# Side-chain replacements in a minibinder against an Imm33 domain-containing protein

The target is an immunity protein Imm33 domain-containing protein from Actinomycetaceae.

Target sequence: MADTQSPEIPEFIPKSGACLVTNTILSGEGRLKWCVREESARPEDNGWRFFSHIDTDEYLADPSNFTVISFNHAIRIEPAVMGLYDLPVGTDVQLVVDEKGRRFMDNETGDVVIGPSSDGDSPEDTHED

Starting binder sequence: SLLDKLKEFFNNEDNDEEFQWELQEVLEEMEEGDEEEAEARFRRILKRRSRRFRKIIRKIPDEVWDRAQ

Predicted complex (target, then binder):
Amino acid sequence: MADTQSPEIPEFIPKSGACLVTNTILSGEGRLKWCVREESARPEDNGWRFFSHIDTDEYLADPSNFTVISFNHAIRIEPAVMGLYDLPVGTDVQLVVDEKGRRFMDNETGDVVIGPSSDGDSPEDTHED
Amino acid sequence: SLLDKLKEFFNNEDNDEEFQWELQEVLEEMEEGDEEEAEARFRRILKRRSRRFRKIIRKIPDEVWDRAQ
Repeated sequence: MADTQSPEIPEFIPKSGACLVTNTILSGEGRLKWCVREESARPEDNGWRFFSHIDTDEYLADPSNFTVISFNHAIRIEPAVMGLYDLPVGTDVQLVVDEKGRRFMDNETGDVVIGPSSDGDSPEDTHED
Repeated sequence: SLLDKLKEFFNNEDNDEEFQWELQEVLEEMEEGDEEEAEARFRRILKRRSRRFRKIIRKIPDEVWDRAQ
């Protein structure tokens, strides 16, 4: 049982582990956009990797540009990330943000996957009168 | 619809210039009436970038975690 918790960041999802983010997300220079889930590298690692809309290929190739943070910290930075938690290893999506809302789009199919969407996903059919 | 998705993507100022240009080409294809081809191109554009990222970051997690410990 975990009995000691003194979080500075709210526990949106208890025991959700840690993930990697690029430093441009932490600094605010970039906004979280690309999200991939890989096999865990360490027991604490939930497999999520997040990079910003401005991160270039060369930036991403340098490990010093990444930081380990808790998954709850990532949720505090970008609340939409909460919807990703249960998606399986191999998930590869991007965040789209506009005046109509936020959604994650699947980079293999181009479909909306999860996020603050009103309807039209797998659990509900879209029916309009 | 693909058009609705394209409109949301097109207005997203987080897109880099290459991606923005590729989206424009998808939109033009859709306006020419070939929605199936436009949707296939859209998905291919997304998949290409994603596969490149995965290759680039393959060694990153081990190295980052080693430094964190």

All structures and effects on binding described here come from a structure prediction model and are presumably reasonable guesses, not measurements.

## The binder's third helix and tail

The candidate S50N+Q69D has weaker predicted binding than the starting design, which remains the template. In the third helix, N50 keeps the serine's hydrogen bond to target D92 but loses its packing against target N107. At the tail, previously free of steady contacts, D69 forms a salt bridge with target R42 but lies near the like-charged target E44. Either the lost packing or the repulsion could be responsible.

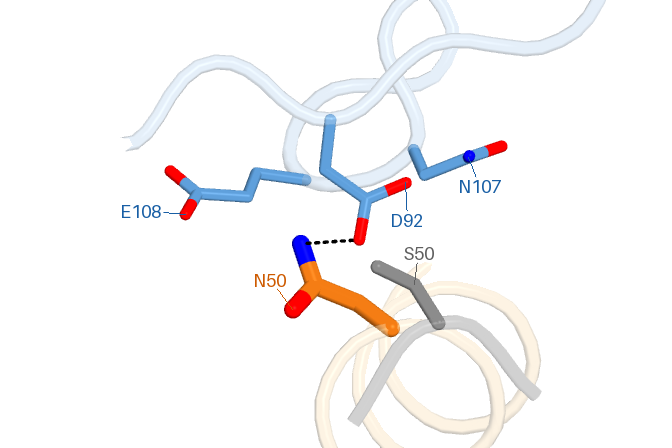
S50N near target D92, N107 and E108, with the old side chain in gray, the new one in orange and target residues in blue. Here and below, any dashes link polar atoms that lie close in one sampled model; the text goes by what most predictions agree on, which may be fewer bonds.

W65F is more likely to bind, by the model, and becomes the template. The phenylalanine gives up the tryptophan's contact with target A18 but still lies against target L20, R42, E44, D45 and V68. The smaller ring may fit this patch more easily. Far along the chain, binder residues 12 to 14 also gain hydrogen bonds with target V97 and K33.

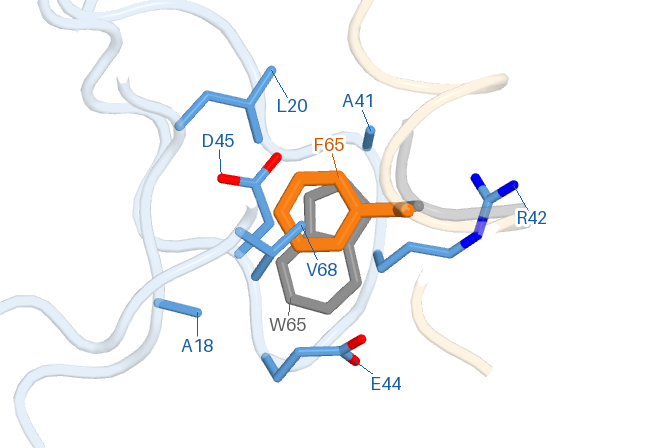
W65F among target A18, L20, R42, E44, D45 and V68.

## Contacts of the first and third helices

With N12F+F53Y, predicted binding is essentially unchanged, and the template stays. F12 still rests on target V96 but cannot make the asparagine's hydrogen bonds to the backbone of target L95 and V97. Y53 retains the contacts with target W34 and L60 and adds F51. A loss at one site may offset a gain at the other.

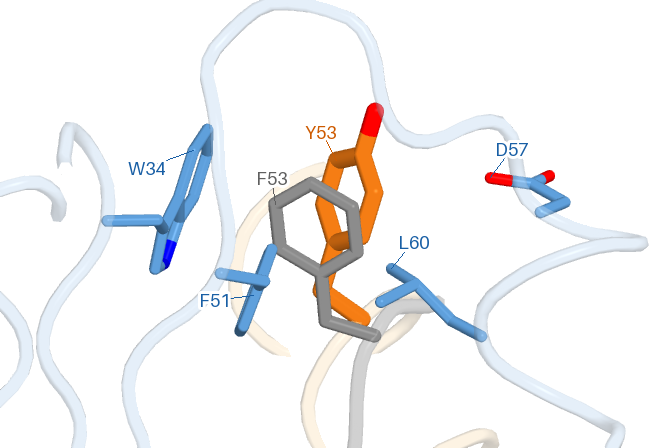
F53Y beside target W34, F51, D57 and L60.

K5Q+R67L also leaves the modelled likelihood of binding about level and is not adopted. In the first helix, glutamine replaces the lysine's salt bridge to target D111 with a hydrogen bond, and its backbone partner shifts from target T109 to G110. L67 packs against target P63, where arginine bonded to the backbone of P63 and F66. These substitute contacts appear sufficient.

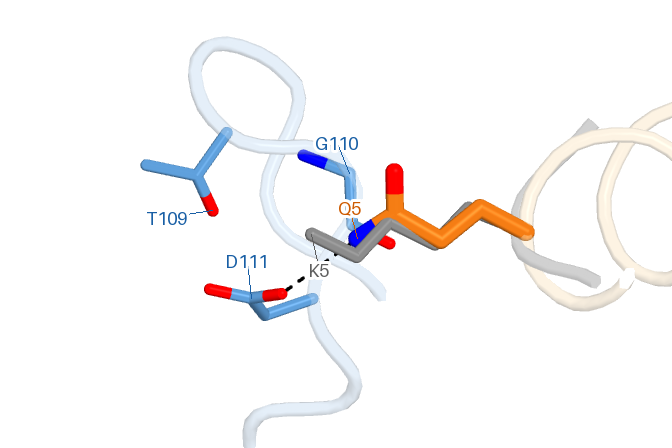
K5Q beside target T109, G110 and D111.

I60K weakens predicted binding and is discarded. The isoleucine, in the third helix, covers target P63 and F66. Lysine keeps P63 and donates a hydrogen bond to the backbone of target A61, but leaves F66. A polar bond seems a poor exchange for nonpolar packing against this ring.

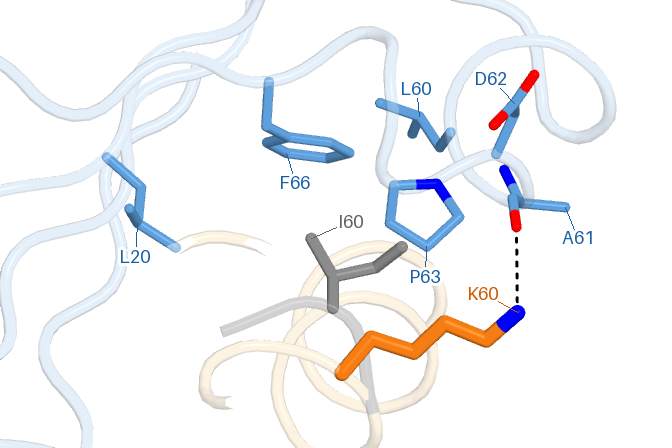
I60K near target A61, P63 and F66.

The model rates K5L less likely to bind, so the lysine stays. Leucine reaches target M105 but forfeits the salt bridge to target D111, the hydrogen bond to the T109 backbone and the contact with G110. Since glutamine is tolerated in the earlier pair, hydrogen bonding may matter more here than charge itself.

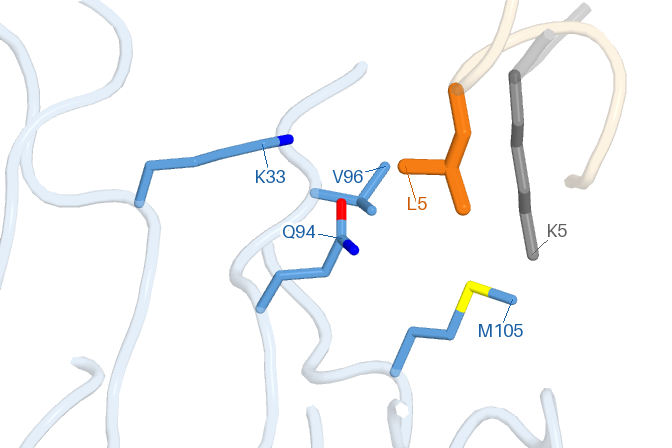
K5L near target Q94, V96 and M105, with the old binder laid onto the new pose.

Predicted binding is likewise weaker for F9D, which is rejected. The phenylalanine anchors the first helix against target Q94, M105 and G110. Aspartate trades all of this for a salt bridge with target K33, and binder K5 loses its bridge to target D111. The ring probably helps position its neighbors as well as covering target surface.

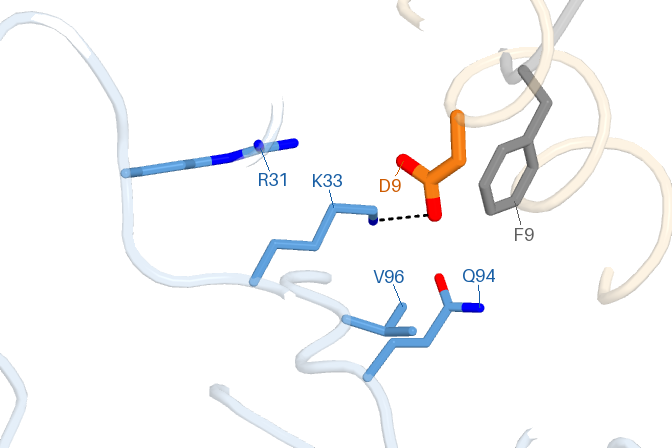
F9D near target R31, K33, Q94 and V96, with the old binder laid onto the new pose.

L46F makes binding less likely in the model and is not retained. Both side chains touch target N107 from the third helix, so the local contacts do not explain the result. Binder residues 12 to 14 do lose hydrogen bonds to the target, which may reflect a shift caused by the bulkier ring.

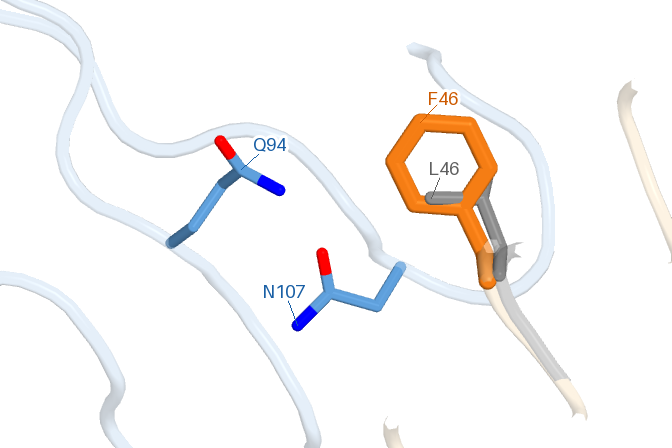
L46F beside target Q94 and N107.

For N15I+F65V, predicted binding is weaker, and the template is unchanged. Loop position 15 only grazes the target with either residue. V65 contacts target A41 and R42 but loses the ring's reach to target L20, E44, D45 and V68. Valine is plausibly too small, although its effect is not isolated.

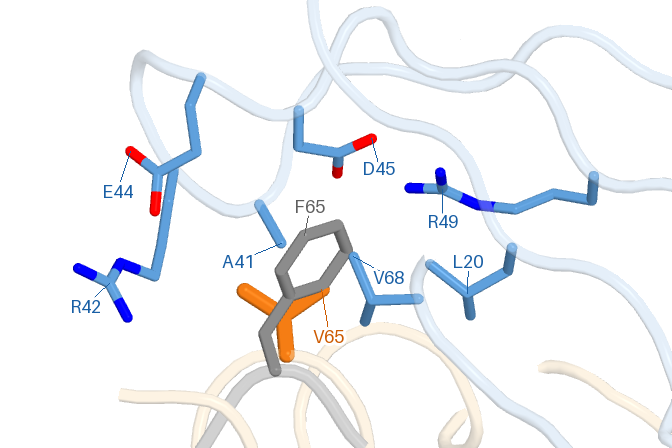
F65V near target L20, A41, R42, E44, D45 and V68.

F53K strengthens predicted binding and is carried forward. The phenylalanine lies against target W34 and L60. Lysine contacts target W34 and F51 and adds a salt bridge to target D57. Its hydrocarbon stem can pack against aromatic rings while its tip pairs with the acid, which probably suits this mixed surface and is something neither phenylalanine nor tyrosine offers.

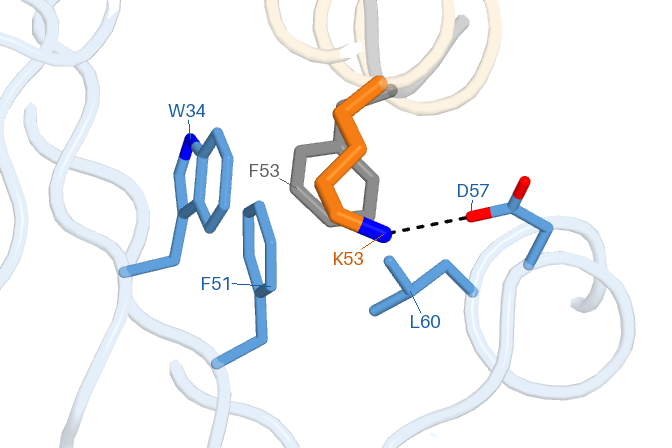
F53K among target W34, F51, D57 and L60.

## The loop after the first helix

E13D+D14K is more likely to bind, according to the model, and becomes the template. E13 scarcely reaches the target, whereas D13 forms a salt bridge with target K33. K14 makes no steady contact, surrendering the aspartate's bridges to target R31 and K33. The acidic partner of K33 thus moves by one position, and binder N12 regains its packing on target V96. The new arrangement may seat the loop better, but neither replacement can be credited alone.

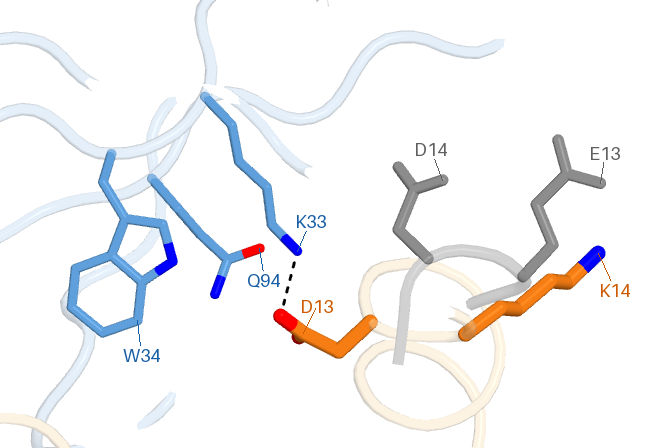
E13D+D14K near target K33, W34 and Q94, with the old binder laid onto the new pose.

D13Q+K47H gives weaker predicted binding and is set aside. Neutral Q13 loses the salt bridge to target K33 and only brushes target W34 and Q94. In the third helix, H47 retains little of the lysine's contact with target E108. Loss of the loop's charge pair is a plausible cause, though the histidine may contribute.

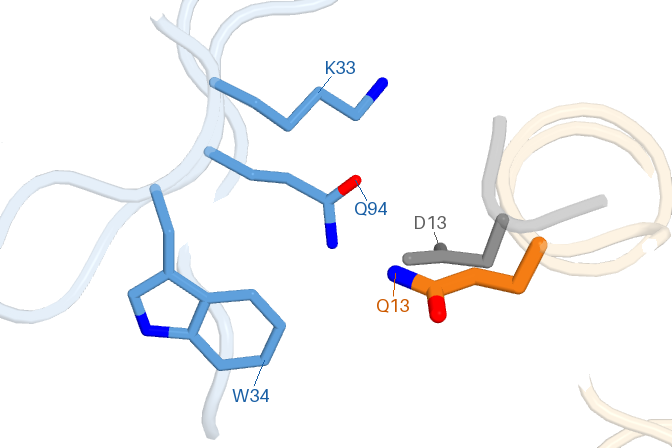
D13Q near target K33, W34 and Q94.

## Along the third helix

V64G makes little difference to predicted binding, and the valine is kept. Glycine abandons nearly all the packing against target L20, P63, F66 and T67, while binder F65 gains a contact with target A18. The contacts do not readily explain why so large a deletion is tolerated.

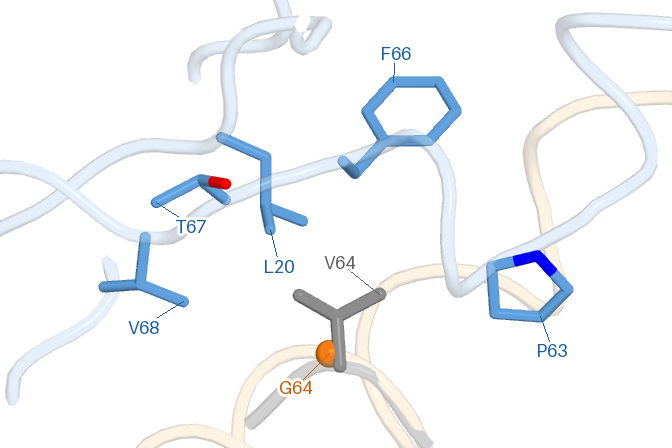
V64G near target L20, P63, F66, T67 and V68.

On the current template, L46F is far less likely to bind, by the model, and is again rejected. The leucine now rests on target E108 and T109, whereas phenylalanine contacts target M105 instead. Binder K5, F9 and S50 also lose contacts with target T109, G110 and E108, respectively. The ring appears to disturb how both helices meet this target loop.

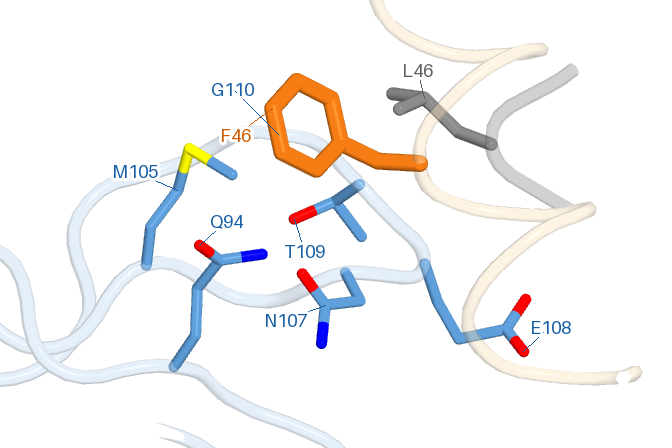
L46F near target M105, N107, E108, T109 and G110.

Predicted binding is stronger with K47R+I57T, and both replacements enter the template. R47 has no steady contact, whereas lysine touched target E108. T57 keeps only target F51 from the isoleucine's contacts with target V36, E38, R49 and F51. These local losses do not account for the improvement. It may arise indirectly, since binder N12 gains hydrogen bonds to target R31, Q94 and the L95 backbone.

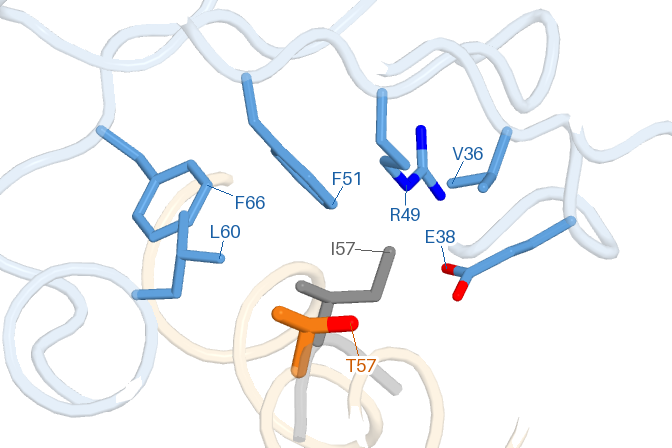
I57T near target V36, E38, R49 and F51.

D62Q lowers the modelled likelihood of binding and is not adopted. The binder's aspartate holds target R42 through a salt bridge and a backbone hydrogen bond. Glutamine loses both and makes only glancing contact with target A41, suggesting that the negative charge matters here.

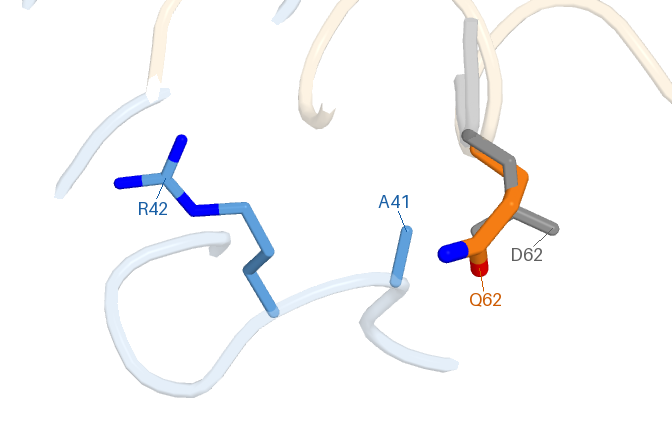
D62Q beside target A41 and R42.

## The resulting interface

The best design carries E13D+D14K+K47R+F53K+I57T+W65F. By the model, it is far more likely to bind than the starting design, and its interface is predicted with confidence.

Final binder sequence: SLLDKLKEFFNNDKNDEEFQWELQEVLEEMEEGDEEEAEARFRRILRRRSRRKRKITRKIPDEVFDRAQ

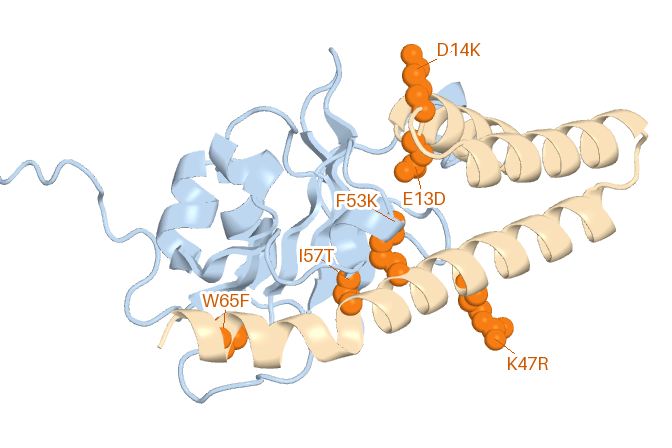
The whole final complex, with the target in pale blue, the binder in pale orange and side chains that differ from the start as orange spheres.

The predictions favor a binder that engages the target with two helices and a short loop. In the first helix, they favor a hydrogen-bond donor at position 5 facing target T109 to D111, and an aromatic ring at 9 against target Q94 and M105. Binder N12 supplies several hydrogen bonds, although it can be replaced without net cost alongside F53Y. In the loop, an aspartate at 13 paired with target K33 is favored, on evidence from paired replacements.

In the third helix, the model prefers leucine at 46 against the target's N107 to T109 loop, and lysine at 53 spanning target W34, F51 and D57. It also prefers a nonpolar residue at 60 over target P63 and F66, an acid at 62 for target R42, and phenylalanine at 65 against target L20 and V68. Positions 64 and 67 appear more permissive.

The predictions argue against an aromatic ring at 46, a purely nonpolar residue at 5, an acid at 9, lysine at 60 and loss of the charge at 62. Less certainly, they also disfavor a small side chain at 65. New charges seem most useful where they add a salt bridge while preserving packing, as at position 53.